# Substitutions in a nanobody designed against Immunity protein 10

The target is Immunity protein 10 from Comamonadaceae.

Target sequence: MRTQPNLTTRVLHAQCSASAYDACYEMAFVYCQDPAQRYCFSLTRYPERDEMELMVSDQVLTQVNDLDLSLDGSVLTARLDAGVADQLDGTGQYVIHLEASDEELQQLVLALEKIFEGKQGFKQVL

Starting nanobody, numbered sequentially along the chain: EVQLVESGGGLVQAGGSLRLSCVASGITRPLYHMAWYRQPPGNERDWVATIFANSPFYADSVKGRFTVSRDNAKNTLYLQMNSLEPEDTATYYCWDNNRRIWGQGTLVTVSS

Predicted starting complex, target first:
Amino acid sequence: MRTQPNLTTRVLHAQCSASAYDACYEMAFVYCQDPAQRYCFSLTRYPERDEMELMVSDQVLTQVNDLDLSLDGSVLTARLDAGVADQLDGTGQYVIHLEASDEELQQLVLALEKIFEGKQGFKQVL
Amino acid sequence: EVQLVESGGGLVQAGGSLRLSCVASGITRPLYHMAWYRQPPGNERDWVATIFANSPFYADSVKGRFTVSRDNAKNTLYLQMNSLEPEDTATYYCWDNNRRIWGQGTLVTVSS
Repeated sequence: MRTQPNLTTRVLHAQCSASAYDACYEMAFVYCQDPAQRYCFSLTRYPERDEMELMVSDQVLTQVNDLDLSLDGSVLTARLDAGVADQLDGTGQYVIHLEASDEELQQLVLALEKIFEGKQGFKQVL
Repeated sequence: EVQLVESGGGLVQAGGSLRLSCVASGITRPLYHMAWYRQPPGNERDWVATIFANSPFYADSVKGRFTVSRDNAKNTLYLQMNSLEPEDTATYYCWDNNRRIWGQGTLVTVSS
């Protein structure tokens, strides 16, 4: 039986923490959590690695080379290939409404630019 | 072998404070994703707070009263609990999300 692509969308309302480089853990990261749903969306990347780690639900993670991610104002949208979604919890798209100050959004952009360094997947909507 | 040991639980009157500690042993690198859970008597284990790197996240029921923090030099996660209420009575568990390990728990009883 062939698994068909699932266009399931999860909408999150999240606080987010981001760093382009955390000296203690030696990584770049974005960690967004919706406390009402008890659900996270997180990307991490080590400076000398090509792959990024995508983690959702605090429970499942996978490595990906790139990811379709856009930031429009304070809304972060991620679209996952079906293979990636199947390795996680089956969610194919995330729409994340960030509860963030302008300074926090700037830190998020810097972190994402670092995570996606050398990659095509991240776009800001100007 | 990684082990987590909680301490600091006990009996406290409503309005009081306690500080819980969770000491990690057997680790070879810093743990960046840890949490506190609690299990009230006769109920399921419930999320309390998470720390990811240096950023804390809280359940709505504890925001403004509880503070999660850590000391990486001591491999210790803390939970400062203020303005305690009888509904905070539970066994509190430390969780290491990086290695999927629970501590043994420490009992907190808040009397009215």

All structures and outcomes below are computational predictions, and none is a laboratory measurement.

## Step 1. Y32P

Here Y32P, in CDR1, is examined. Predicted binding to the target is enhanced by it. Tyr32 lies against target Tyr25 and Met27, and the smaller proline keeps both contacts. Elsewhere, binder Arg70 settles against Tyr25, while binder Asn97 loses its hydrogen bond to the backbone of target Asp58. Proline may supply enough nonpolar surface while also stiffening the loop. The substitution is carried forward.

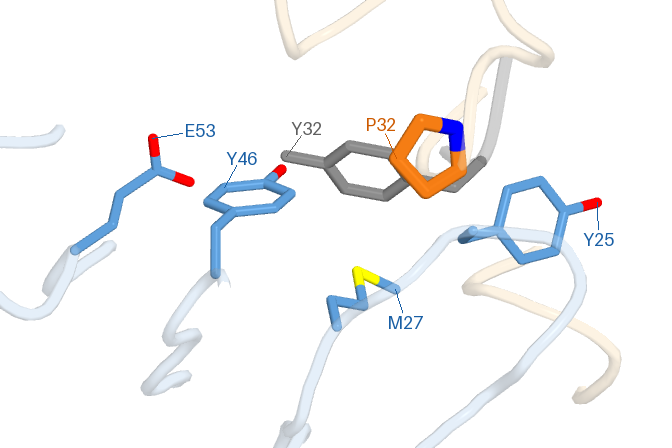
Close-up of Y32P with target Tyr25, Met27, Tyr46 and Glu53, showing the old side chain in gray, the new one in orange and target residues in blue. Here and below, any dashes link polar atoms that lie close in one sampled model; some don't hold up in repeat predictions, and the text doesn't count them.

## Step 2. L31S

Against the target, the L31S variant is predicted to perform better than the parent sequence. This CDR1 position only grazes target Tyr25, whether it holds leucine or serine. Binder Pro30 loses contact with target Cys24, binder His33 its hydrogen bond to target Asp58, and binder Arg70 its packing against Tyr25. The contacts do not explain the gain, although a small polar residue may suit a position with so little to bury. Ser31 joins Pro32 in the parent sequence.

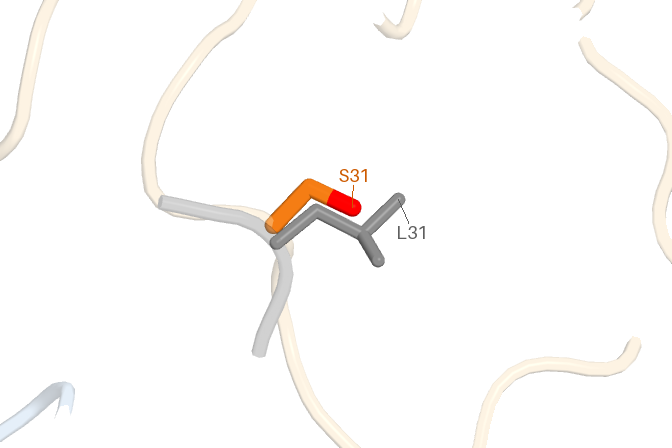
Close-up of L31S, with no target residue near enough to be drawn.

## Step 3. N54H

Variant N54H, modelled against the target, shows essentially no change in affinity. Asn54, in CDR2, makes only marginal contact with target Asp22. Histidine forms a hydrogen bond with that residue and rests against target Cys24 and Tyr25, while binder Asp60 gains contact with target Pro35. The new interactions may only repay the cost of displacing water from this target loop. Asn54 is retained.

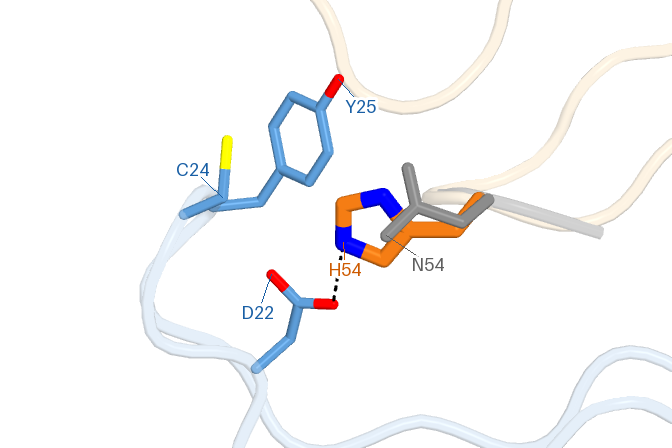
Close-up of N54H with target Asp22, Cys24 and Tyr25.

## Step 4. F57M

Modelling of F57M against the target places it far below the parent sequence. Phe57, in CDR2, covers the target strand residues Gln15, Ser17, Tyr31 and Gln33. With methionine, no reliable binding arrangement emerges, so its contacts cannot be described. A flexible chain is probably a poor replacement for a flat, rigid ring on this surface. The substitution is discarded.

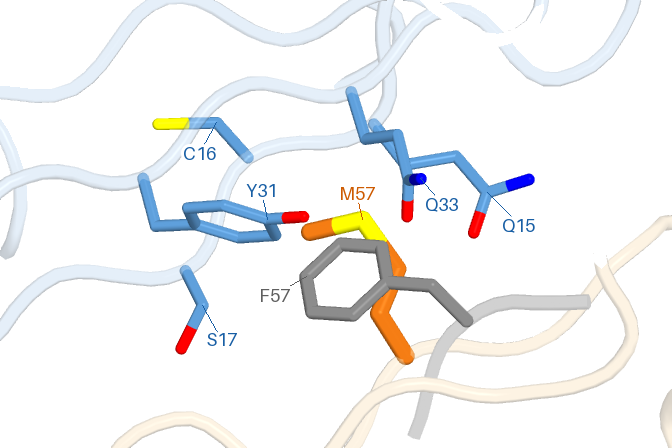
Close-up of F57M with target Gln15, Cys16, Ser17, Tyr31 and Gln33.

## Step 5. A53W

The A53W variant should, by prediction, bind the target far less tightly than the parent sequence. Ala53, in CDR2, fits against the rings of target Tyr25 and Phe29. The tryptophan variant cannot be placed on the target with any certainty. The likely reason is steric, since a space that suits a methyl group may have no room for an indole, however hydrophobic its lining. Ala53 stays.

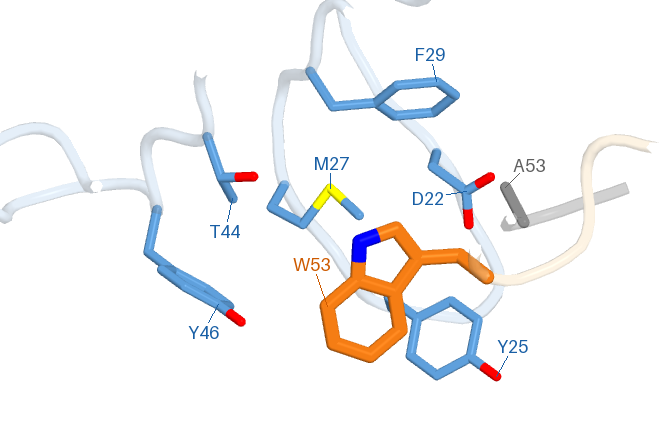
Close-up of A53W with target Asp22, Tyr25, Met27, Phe29, Thr44 and Tyr46.

## Step 6. A59E

Here A59E, in CDR2, is examined. Predicted binding is essentially unaffected by it. Ala59 scarcely reaches target Arg38, whereas glutamate lies alongside it and forms a salt bridge. Binder Asp60 also gains contact with target Pro35. Arg38 already pairs with binder Asp46 in the starting design, so a further acidic partner may add little. The substitution is not adopted.

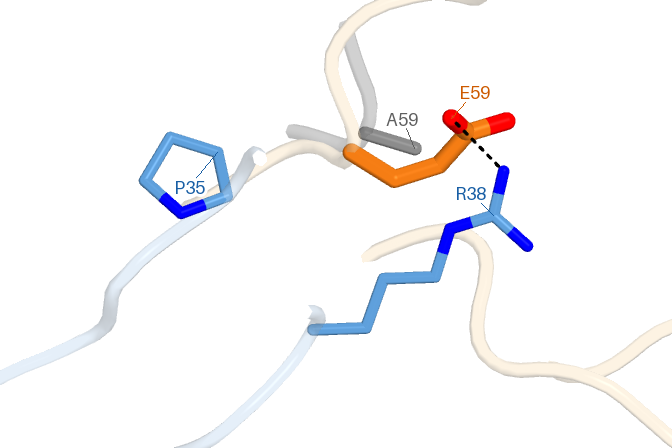
Close-up of A59E with target Pro35 and Arg38.

## Step 7. N97A

Against the target, the N97A variant is predicted to outperform the parent sequence. Asn97, in CDR3, only brushes target Met55, Asp58 and Gln59, and alanine is similarly distant from Met55, Asp58 and Leu61.

The larger changes occur nearby. Binder His33 and Thr50 gain hydrogen bonds to Asp58, and binder Trp95 gains one to its backbone, while binder Arg100 loses its hydrogen bond and packing with Gln59. A smaller residue plausibly lets the target loop bearing Asp58 settle more favorably against the nanobody. Ala97 is carried forward with Ser31 and Pro32.

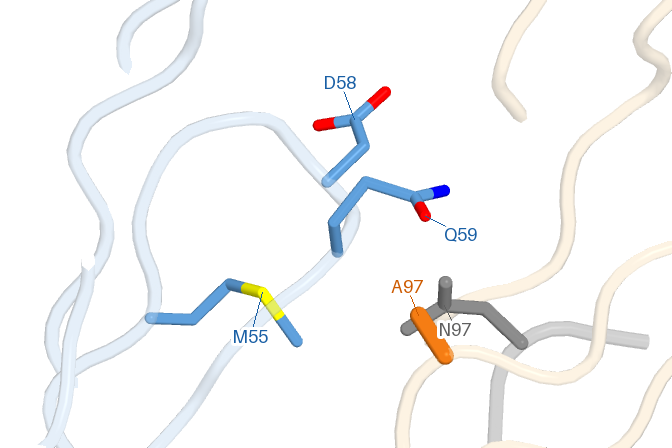
Close-up of N97A with target Met55, Asp58 and Gln59.

## Step 8. A97R

Variant A97R, modelled against the target, shows a loss in affinity. Unlike alanine, arginine makes substantial contact with target Met55 and Leu61, and it forms a hydrogen bond to the backbone of target Asp58. However, binder His33 and Trp95 lose their own hydrogen bonds to Asp58. The long side chain appears to gain its contacts at the expense of a better overall fit. Ala97 is retained.

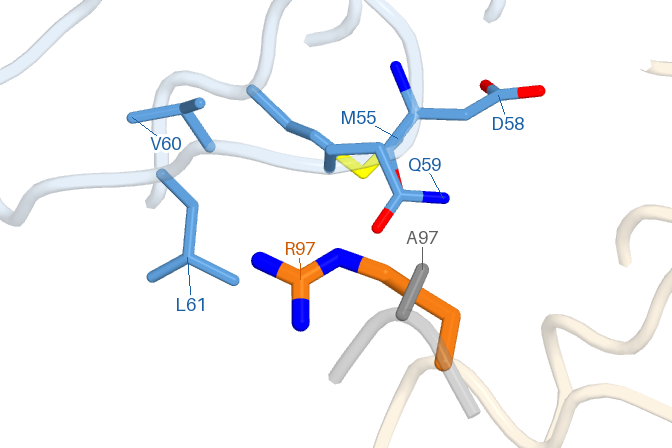
Close-up of A97R with target Met55, Asp58, Gln59, Val60 and Leu61.

## Step 9. H33S

Modelling of H33S against the target places it about level with the parent sequence. His33, in CDR1, contacts target Met55 and Asp58 and forms a hydrogen bond with the latter. Serine keeps only the Met55 contact. Binder Thr50 loses both its contact with target Tyr31 and its hydrogen bond to Asp58, while binder Arg70 regains packing against target Tyr25.

These hydrogen bonds therefore seem dispensable, which cautions against crediting them alone for the gain in step 7. The parent sequence keeps His33.

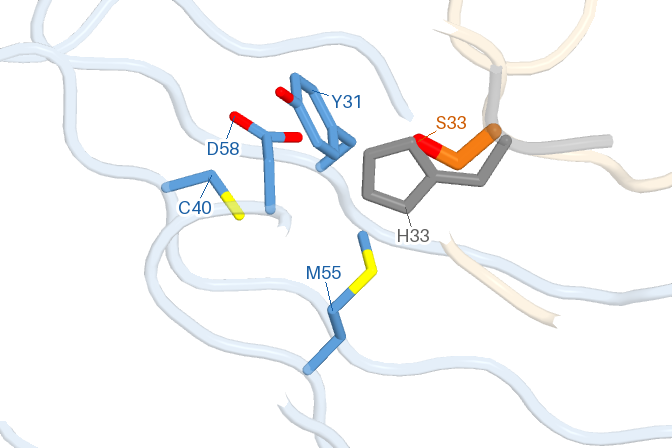
Close-up of H33S with target Tyr31, Cys40, Met55 and Asp58.

## Step 10. A97K

The A97K variant is expected to bind the target much less tightly than the parent sequence. Where alanine makes only glancing contact, lysine presses against target Met55, Asp58 and Gln59 and forms a hydrogen bond to the Gln59 backbone. Binder Phe57 loses contact with target Ser17.

The contacts do not show why lysine fares worse than arginine. Both results suggest that a long, charged side chain is poorly accommodated here, despite the nearby acidic Asp58. The substitution is discarded.

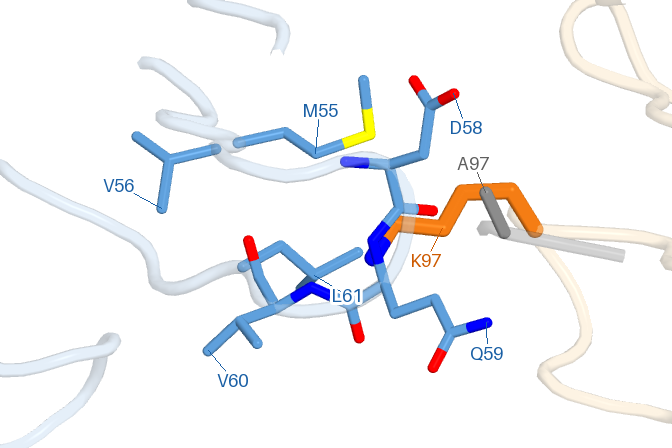
Close-up of A97K with target Met55, Val56, Asp58, Gln59, Val60 and Leu61.

## Step 11. F57L

Here F57L is examined. Predicted binding is greatly diminished by it. Leucine preserves the CDR2 contacts with target Gln15 and Tyr31 but not those with Ser17 and Gln33. Binder Ser55 and Tyr37 lose their hydrogen bonds to target Ser17 and Gln59, respectively, and binder Trp47 loses contact with target Arg38. Binder Ala97 gains contact with target Met55. As with methionine, hydrophobicity alone seems unable to replace the ring, and Phe57 stays.

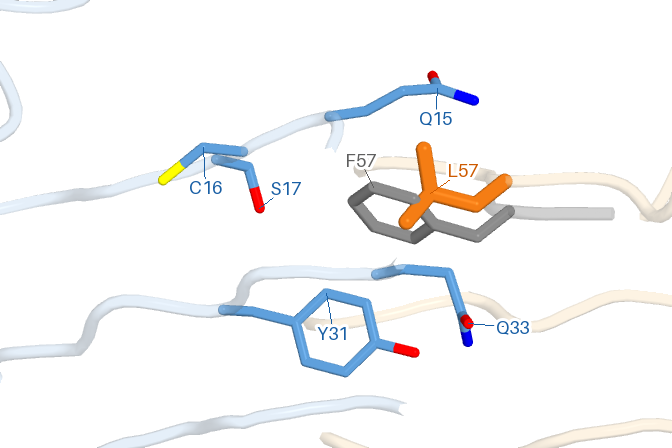
Close-up of F57L with target Gln15, Cys16, Ser17, Tyr31 and Gln33.

## Step 12. R29H

Against the target, the R29H variant is predicted to perform on par with the parent sequence. Arg29, in CDR1, has only a fleeting contact with target Glu26, and histidine has no consistent partner on the target. The opposite charges of Arg29 and Glu26 apparently contribute little at this edge of the interface. The substitution is not adopted.

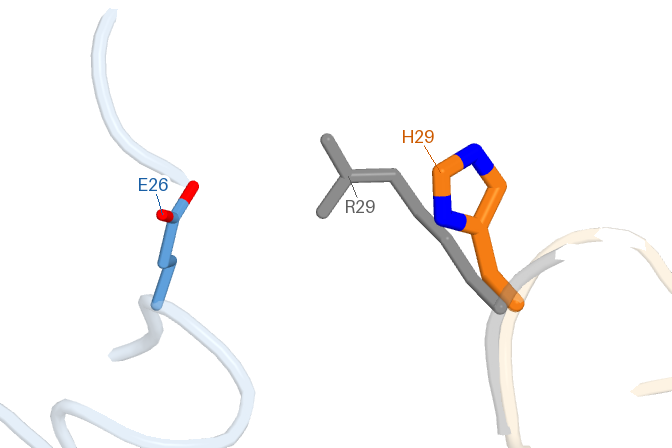
Close-up of R29H with target Glu26.

## Step 13. P30L

Variant P30L, modelled against the target, shows no appreciable change in affinity. Pro30, in CDR1, rests against target Tyr25. Leucine instead engages Tyr25 through a backbone hydrogen bond, plausibly using the amide hydrogen that proline lacks. Binder Arg29 gains contact with Tyr25 and a hydrogen bond to the backbone of target Cys24, while binder Ala53 loses contact with Tyr25. The gains and losses appear to balance, and Pro30 is retained.

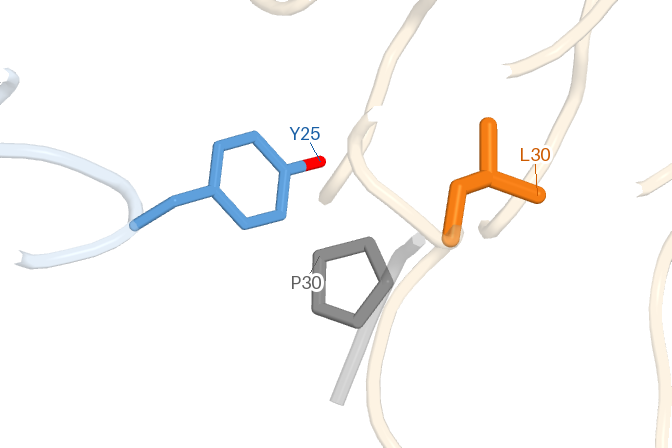
Close-up of P30L with target Tyr25.

## Step 14. R29Y

Modelling of R29Y against the target places it roughly level with the parent sequence. Tyrosine gives up the faint contact that arginine makes with target Glu26 and finds no stable alternative. Together with the histidine result, this suggests that binder position 29 lies largely outside the interface, where an aromatic ring has nothing to cover. Arg29 stays.

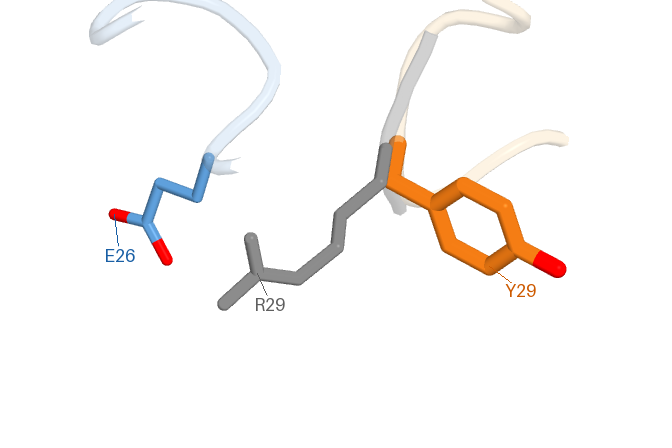
Close-up of R29Y with target Glu26.

## Step 15. H33Y

The H33Y variant is expected to bind the target less tightly than the parent sequence. Tyrosine preserves the interactions of His33 with target Met55 and Asp58, and adds both packing and a hydrogen bond with target Tyr31. Binder Thr50 loses its own contact with Tyr31, while binder Ala97 gains contact with Met55. Because serine is tolerated here and tyrosine is penalized, the larger ring may crowd the site despite its added interactions. His33 is retained.

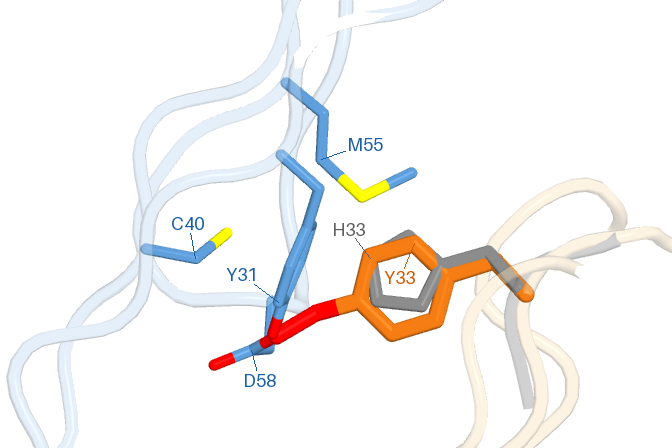
Close-up of H33Y with target Tyr31, Cys40, Met55 and Asp58.

## Step 16. F57I

Here F57I is examined. Predicted binding is sharply diminished by it. Isoleucine contacts target Tyr31 and Gln33 but no longer reaches Gln15 or Ser17. Binder Trp47 loses contact with target Gln33 and Pro35, and binder His33 loses its hydrogen bond to target Asp58. Binder Arg29, Tyr37 and Arg70 gain interactions with target Tyr46, Asp58 and Tyr25, respectively, without making up the difference. Like leucine, isoleucine seems to cover only part of the surface spanned by the phenyl ring. The substitution is discarded.

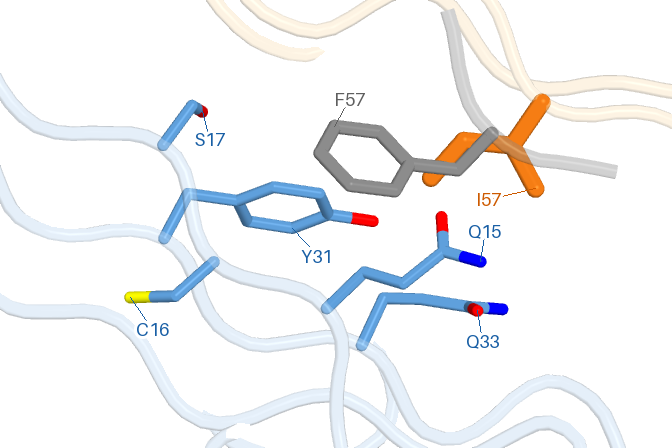
Close-up of F57I with target Gln15, Cys16, Ser17, Tyr31 and Gln33.

## Final design and preferences of the target

The best design combines L31S, Y32P and N97A. It is predicted to bind far better than the starting nanobody, and its interface is modelled with confidence.

Final sequence: EVQLVESGGGLVQAGGSLRLSCVASGITRPSPHMAWYRQPPGNERDWVATIFANSPFYADSVKGRFTVSRDNAKNTLYLQMNSLEPEDTATYYCWDANRRIWGQGTLVTVSS

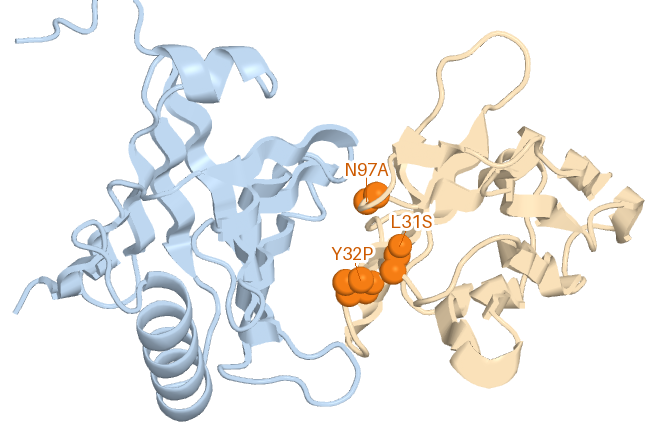
The whole final complex, with the target in pale blue, the binder in pale orange and the side chains that differ from the start as orange spheres.

The predictions favor a binder that covers the target's strands with aromatic rings. Binder Phe57 spans target Gln15, Ser17, Tyr31 and Gln33, and every nonaromatic replacement tried fares far worse. Binder Phe52 lies over target Met27, Phe29 and Tyr31, and binder Trp47 over target Gln33, Pro35 and Arg38, although neither position was varied.

Around target Tyr25, the predictions favor compact nonpolar side chains at binder Pro32 and Ala53, with a small polar Ser31 alongside and hydrogen bonds from binder Arg70 and Asn72. Near target Met55, Asp58 and Gln59, they favor alanine at binder position 97 and histidine or serine at 33. Binder Tyr37, Trp47, Thr50 and Trp95 supply hydrogen bonds to this target loop, and binder Asp46 pairs with target Arg38.

The predictions argue against an aliphatic residue at binder position 57, tryptophan at 53, tyrosine at 33, and arginine or lysine at 97. The substitutions tried at 29, 30, 54 and 59 make little difference, even when they add a hydrogen bond or salt bridge. Overall, the predictions favor preserving the aromatic contacts and keeping nearby side chains small over adding new contacts.